# Substitutions at a minibinder interface with a peptidase C51 domain

This site asks a binder to accommodate two kinds of chemistry: the broad rings of two tryptophans, and loops rich in small or polar residues. The target is a peptidase C51 domain-containing protein from Reticulibacter mediterranei, and the binder is a three-helix minibinder of 75 residues. All structures here are predicted, and the binding outcomes are computed from them rather than measured.

Target sequence: MNALQAPRVLMRANAVAMESARNAFPYGACTWYADQRYHDLHGTYVPWTDNANAWQWPQRANEYGWRVSSTPQVGSIIVLQSGVQGASWLGHVGVVEQVKGNSSVIASSMNWGANPWAVTRWQFHTGPGVTFISQ

Starting binder: QNLNVAGYDVAEFRATIRYGFKNKSIEELEETLREMLATLRFIIREEGPDSKDTQPVKLMIAIFREFIAERKAQQ

Modelled complex:
Amino acid sequence: MNALQAPRVLMRANAVAMESARNAFPYGACTWYADQRYHDLHGTYVPWTDNANAWQWPQRANEYGWRVSSTPQVGSIIVLQSGVQGASWLGHVGVVEQVKGNSSVIASSMNWGANPWAVTRWQFHTGPGVTFISQ
Amino acid sequence: QNLNVAGYDVAEFRATIRYGFKNKSIEELEETLREMLATLRFIIREEGPDSKDTQPVKLMIAIFREFIAERKAQQ
Repeated sequence: MNALQAPRVLMRANAVAMESARNAFPYGACTWYADQRYHDLHGTYVPWTDNANAWQWPQRANEYGWRVSSTPQVGSIIVLQSGVQGASWLGHVGVVEQVKGNSSVIASSMNWGANPWAVTRWQFHTGPGVTFISQ
Repeated sequence: QNLNVAGYDVAEFRATIRYGFKNKSIEELEETLREMLATLRFIIREEGPDSKDTQPVKLMIAIFREFIAERKAQQ
């Protein structure tokens, strides 16, 4: 038995549609996971959907008036630029789950490490080529 | 002062790419370049040679070729 009543599910779906219709990234990509996790935490998907590989996210965020900062914050999107801390040439994104000390975070992400479909939690460091996005 | 391509300050972007790949071997850089070229071919096949999505990839390829050439000259 589905625990959700149809009117409540419809109202929830309508609220999501008014903010952003859906996660437009391909499942299994770090961008898909970051978008989905951000929505799970904050109720919105990122508004950029085109020309939006991970390394491009800070520029896309600026274009939509989202905040881009060098300062980590729980619930923000971490972006690693191409090659930084083991990211591929496409960069990497995830979501900050915990801020540890002055210079590192634990972030959750997909497509990181040996199993591309696994969600991992990994310690990333702030510094050159690392930015944080929030609405 | 700075050239912009696809909405990116080219000088800043070049510096960022060079920083990210500073510790890679020439072989690793060449493998990455092959991946970029394959991605460019895929975009052209799916979206056409005039797709805007080609512009940032072409920029990154150009920067990577500069970087590889520089590293080879230092050997």

Initially, binder Y8, F13, P56 and M60 surround target W55, while binder F21, T32, M36, T39 and M60 meet target W89. Binder T16, Y19 and F21 line the target loop from Q81 to V84, and binder D53 lies near the like charge of target D50.

## 1. Positions 21, 53 and 57

With F to Y at position 21, D to Y at 53 and V to Y at 57, the design is predicted to bind far more weakly than the start. Each tyrosine adds a hydrogen bond, to target W89's backbone, D50 and N53 respectively, and salt bridges appear elsewhere. Binder Y19 loses target V84, but the contacts do not readily explain so large a decline.

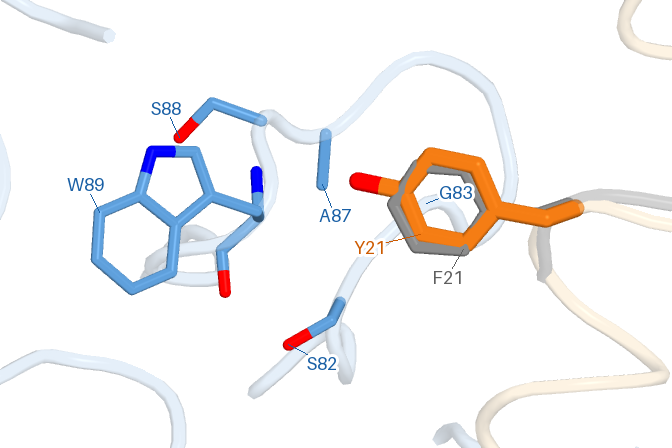
F to Y at position 21, with the old binder overlaid on the new pose, the old side chain gray, the new orange, and target residues including S82, G83 and W89 blue. Only one of the repeated predictions is pictured each time, with dashes for its possible hydrogen bonds; the text counts only contacts that most of the models share.

## 2. Positions 7, 16 and 57

Applied to the starting binder, G to L at position 7, T to H at 16 and V to L at 57 are predicted to be highly detrimental. No reliable pose emerges. All three side chains grow close to the target, so crowding is possible, for example where T16 meets target Q81.

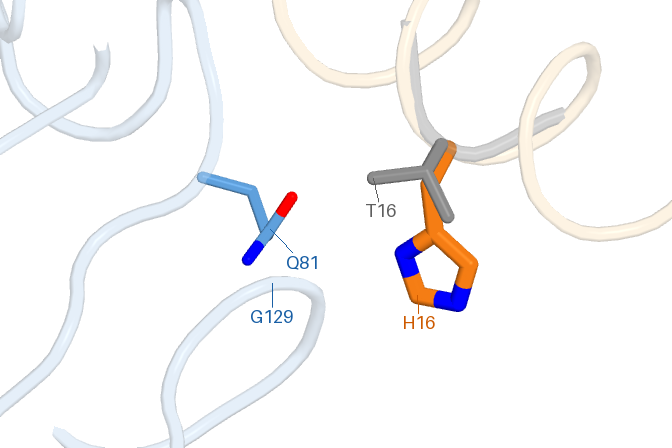
T to H at position 16, overlaid on the earlier pose near target Q81 and G129.

## 3. Positions 13, 17 and 35

In this model, F to K at position 13, I to R at 17 and E to R at 35 appear to leave the binder much worse at binding. Its placement is uncertain. Removing the F13 ring from target W55 may contribute, as may the added positive charge.

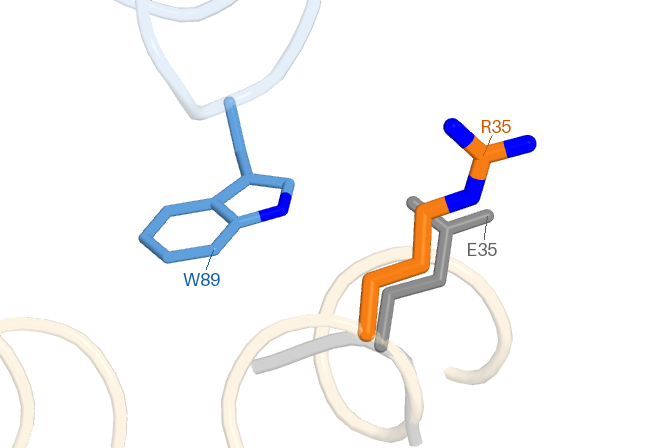
E to R at position 35, overlaid on the earlier pose near target W89.

## 4. Positions 53 and 54

The binder with D to E at position 53 and T to S at 54 is a stronger predicted hit than the start, and both substitutions are carried forward. On helix 3, E53 remains near acidic target D50, but the longer side chain now rests against target N51 and hydrogen-bonds to its backbone. Binder V57 also settles against target W89. Extra reach may help, although S54, which makes no consistent contact, could act indirectly.

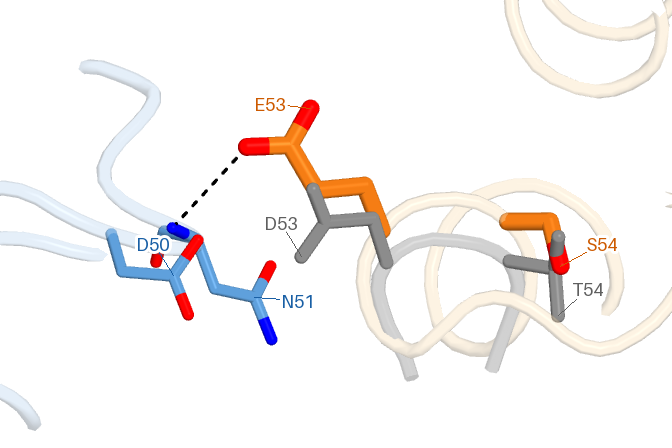
D to E at position 53 and T to S at 54, with target D50 and N51.

## 5. Positions 21 and 60

For F to L at position 21 and M to H at 60, we expect far weaker binding than for the best design so far. The model cannot place this design reliably. Plausibly, leucine covers less of the target loop than F21 does, and histidine is too polar for the space between target W55 and W89.

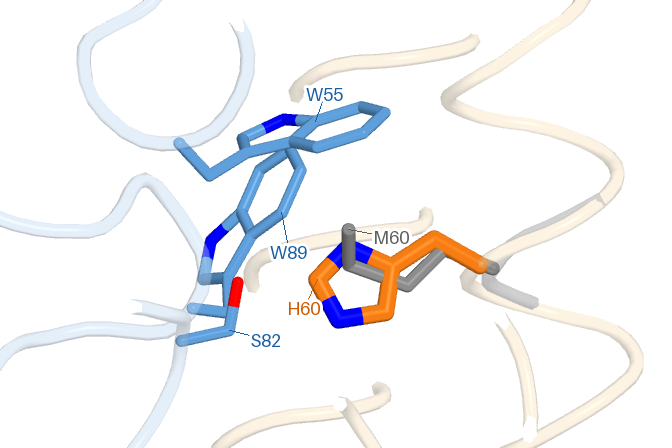
M to H at position 60, overlaid on the earlier pose near target W55, S82 and W89.

## 6. Positions 17, 24 and 60

With I to L at position 17, K to R at 24 and M to F at 60, the predicted grip tightens, and all three are kept. Whereas binder loop residue K24 has no steady partner, R24 hydrogen-bonds to the backbone of target G83 and A87, a role suited to arginine's multiple donors. F60 retains both tryptophan contacts and may fit them better as a rigid ring. L17, like I17, only grazes target S82, and binder Y8 loses a hydrogen bond to target Q56. The gain cannot be assigned to one substitution.

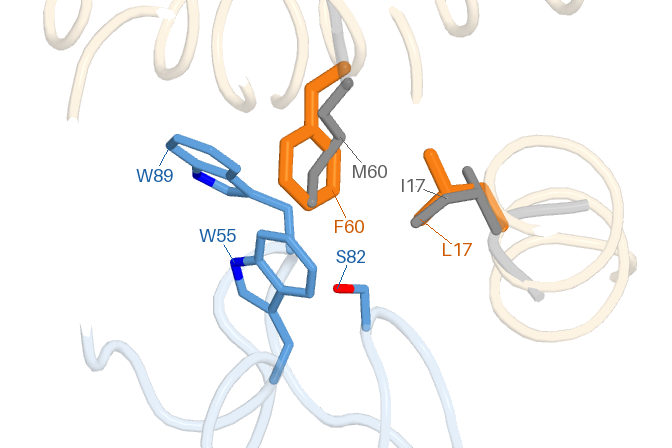
M to F at position 60 and I to L at 17, with target W55, S82 and W89.

## 7. Positions 19 and 57

With Y to D at position 19 and V to L at 57, the design is predicted to bind far more weakly than design 6. L57 still meets target W89, but D19 gives up the tyrosine's contacts with target V84 and P128. A short carboxylate probably suits that nonpolar patch poorly.

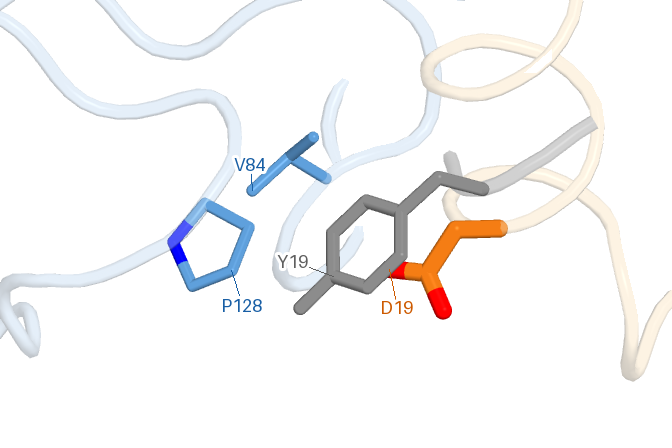
Y to D at position 19, with target V84 and P128.

## 8. Positions 8, 16 and 21

Y to H at position 8, T to A at 16 and F to H at 21 are predicted to be strongly detrimental. The pose moves, and these positions release target W55, Q81 and W89 respectively. Binder Y19 also leaves target V84. A new hydrogen bond from H21 to target S82 apparently cannot offset the lost packing.

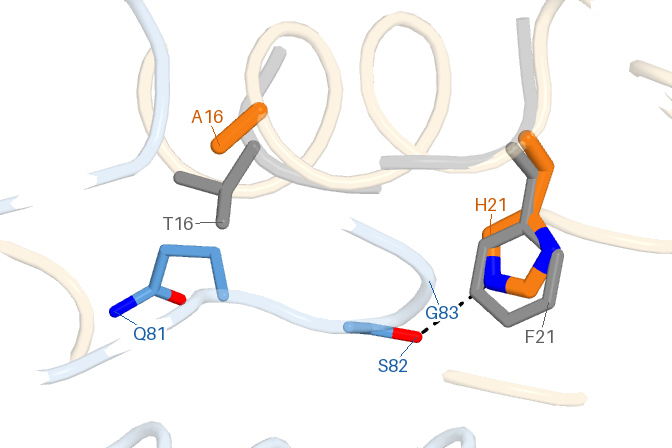
F to H at position 21 and T to A at 16, with the old binder overlaid on the new pose near target Q81, S82 and G83.

## 9. Positions 17 and 21

In this model, L to T at position 17 and F to N at 21 leave the binder much worse at binding. No dependable pose results. Since L17 hardly reaches the target, the likelier cost is removing the F21 ring from target S82, G83 and W89.

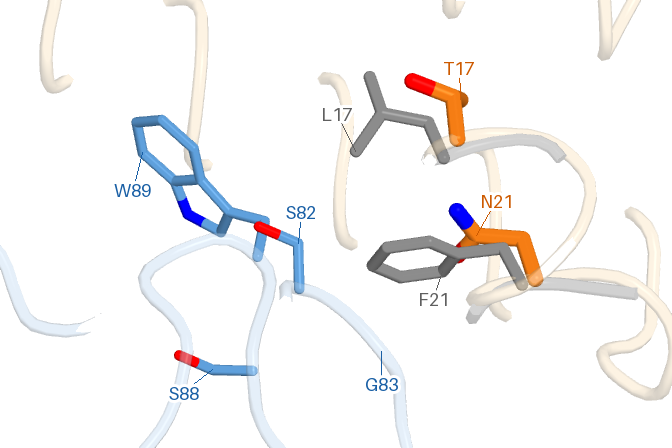
F to N at position 21 and L to T at 17, overlaid on the earlier pose near target S82, G83 and W89.

## 10. Positions 19, 20 and 39

The binder with Y to W at position 19, G to T at 20 and T to V at 39 is a far weaker predicted hit. Its pose is unresolved. Added bulk on helix 1 may crowd the loop around target V84, though the lost hydroxyl beside target W89 could also matter.

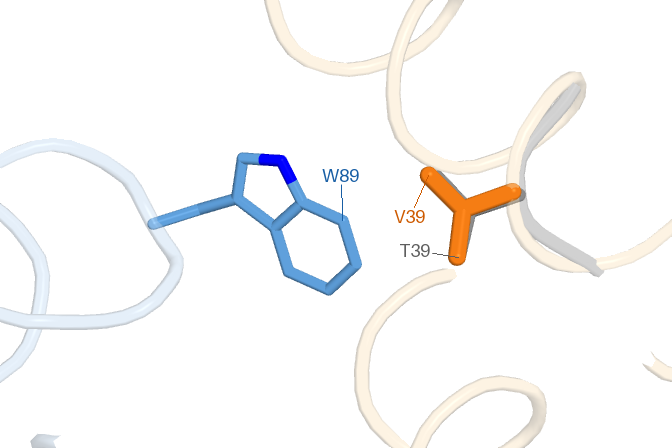
T to V at position 39, overlaid on the earlier pose near target W89.

## 11. Positions 20, 24 and 53

For G to A at position 20, R to K at 24 and E to F at 53, we expect much weaker binding. In a shifted pose, A20 meets target G83 and F53 meets target N51. However, K24 lacks arginine's backbone hydrogen bonds, and binder Y19 leaves target V84 and P128, losses that seem to outweigh the gains.

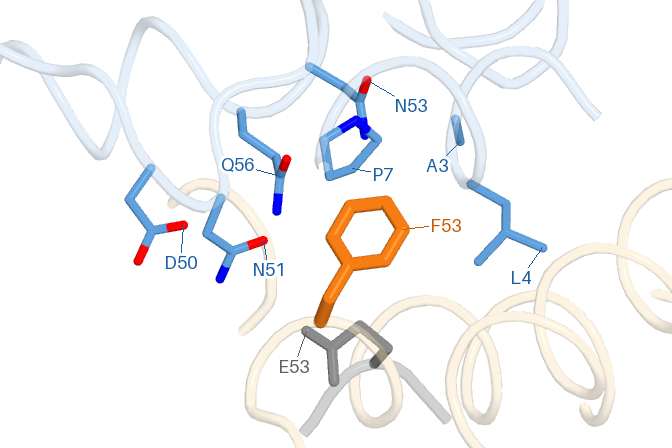
E to F at position 53, with target residues including D50, N51 and N53.

## 12. Positions 13, 35 and 52

With F to H at position 13, E to F at 35 and K to Y at 52, the modelled grip loosens sharply. H13 still lies against target W55, and the other two positions remain peripheral. These largely unchanged contacts leave the decline unexplained.

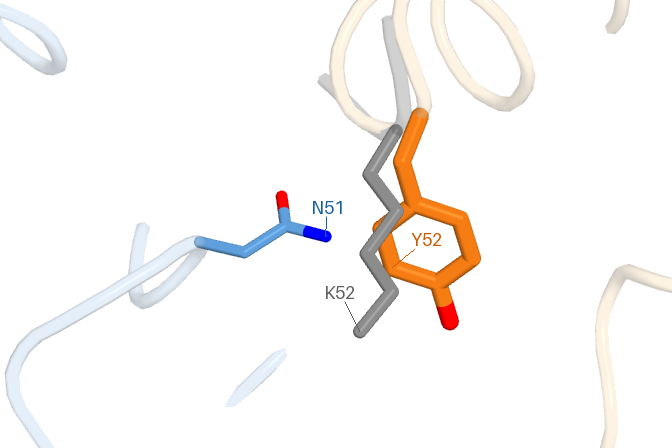
K to Y at position 52, with the old binder overlaid on the new pose near target N51.

## 13. Positions 21, 52 and 60

With F to W at position 21, K to L at 52 and F to W at 60, the design is predicted to bind far more weakly. Both rings keep their partners, while W21 adds hydrogen bonds to target S82 and W60 also reaches target S82 and L90. Position 52 still only brushes target N51. The contacts do not account for the result, although the larger rings may strain the fit.

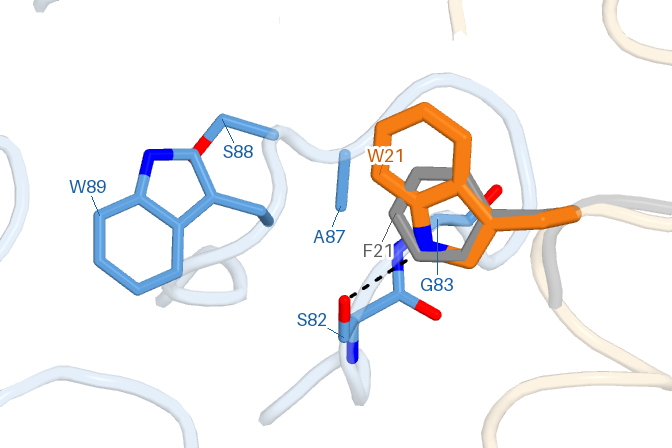
F to W at position 21, with the old binder overlaid on the new pose near target S82, G83 and W89.

## 14. Positions 13, 52 and 53

Applied to the best design so far, F to Y at position 13, K to Y at 52 and E to M at 53 are predicted to harm binding severely. Tyrosine preserves a ring at the position facing target W55, and without a trustworthy pose the cause remains open.

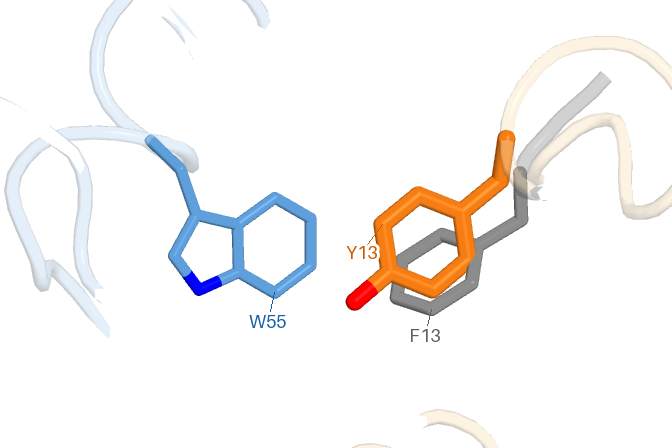
F to Y at position 13, overlaid on the earlier pose near target W55.

## 15. Positions 8 and 16

In this model, Y to D at position 8 and T to A at 16 make binding much worse. The binder shifts, D8 trades packing against target W55 for a hydrogen bond to target Q59, and A16 only skims target Q81 and S82. Shortening both side chains may leave too little surface covered.

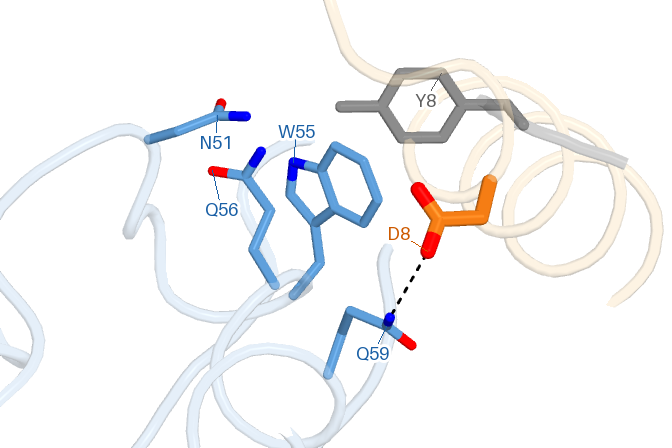
Y to D at position 8, with target N51, W55, Q56 and Q59.

## 16. Positions 16 and 20

The binder with T to Q at position 16 and G to H at 20 is a weaker predicted hit. Q16 loses target Q81. H20 lies against target G83 and V84, but binder Y19 loses its packing and binder R24 its bond to G83, suggesting that histidine displaces its neighbours.

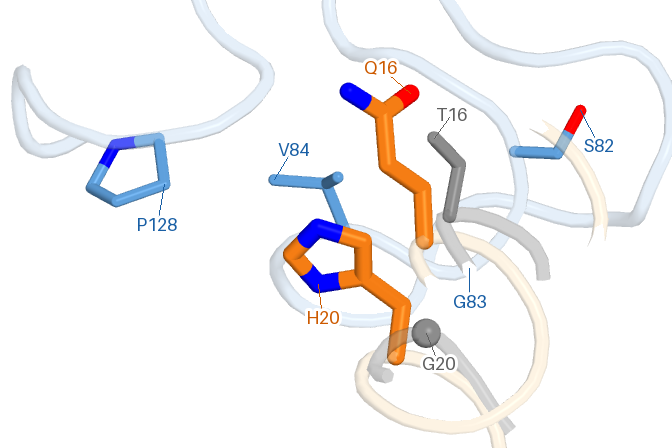
G to H at position 20 and T to Q at 16, with the old binder overlaid on the new pose near target G83, V84 and P128.

## 17. Positions 21 and 60

For F to I at position 21 and F to M at 60, we expect far weaker binding. The model finds no convincing placement. Because M60 supports a defined interface in earlier designs, suspicion falls mainly on replacing the flat F21 ring with a branched side chain.

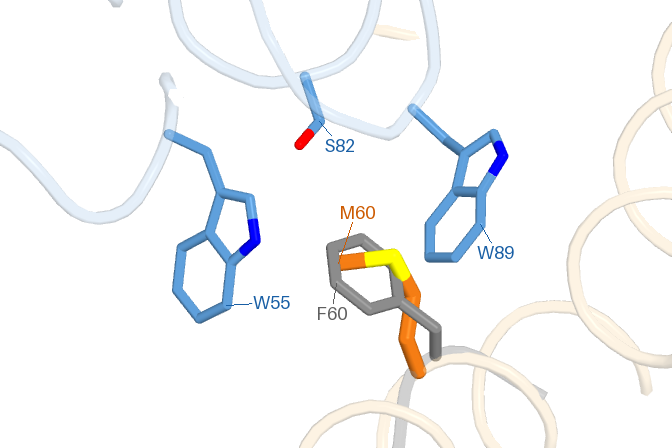
F to M at position 60, overlaid on the earlier pose near target W55, S82 and W89.

## 18. Positions 8 and 53

With Y to S at position 8 and E to R at 53, the predicted grip stays about the same, and neither substitution is kept. The pose shifts and S8 loses target W55, while R53 meets target N51 and removes the like charge beside target D50. These effects may cancel.

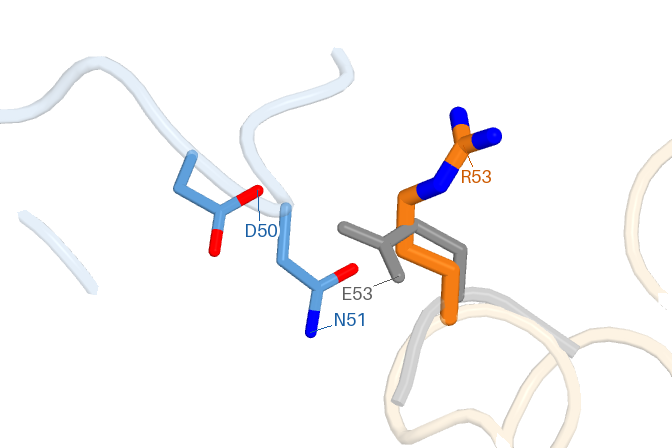
E to R at position 53, with target D50 and N51.

## What the target wants

Design 6 is the best overall, with a confidently modelled interface and far better predicted binding than the start. It carries I to L at position 17, K to R at 24, D to E at 53, T to S at 54 and M to F at 60.

Final binder: QNLNVAGYDVAEFRATLRYGFKNRSIEELEETLREMLATLRFIIREEGPDSKESQPVKLFIAIFREFIAERKAQQ

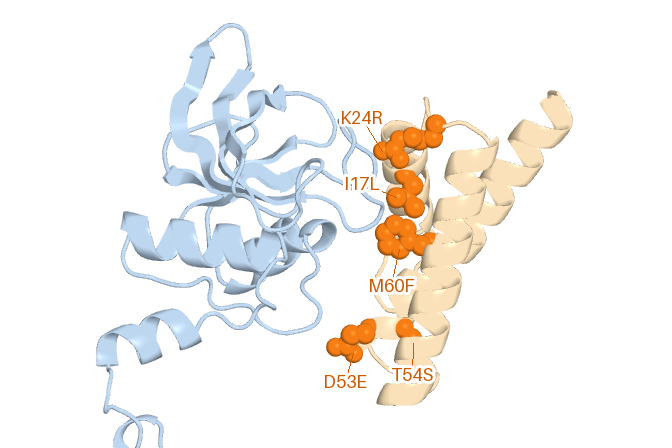
The final complex, with the target pale blue, the binder pale orange and side chains that differ from the start as orange spheres.

Every design combines substitutions, so preferences at single positions are inferences. The predictions favor largely nonpolar cover for the target's tryptophans: binder F13 and P56 on W55, binder F21, T32, M36, T39 and V57 on W89, and binder F60 spanning both. Along the target loops, they favor a binder with compact T16, aromatic Y19, no side chain at position 20, and R24 donating hydrogen bonds to backbone. Binder positions 8 and 53 look less fixed, since serine and arginine together roughly match tyrosine and glutamate.

The predictions disfavor replacing binder F13 or F21, even with other aromatics, putting an acid at position 19, or enlarging positions 20 and 57. They also give no reason to pursue extra hydrogen bonds or larger rings at the expense of the existing fit around the target's tryptophans and V84.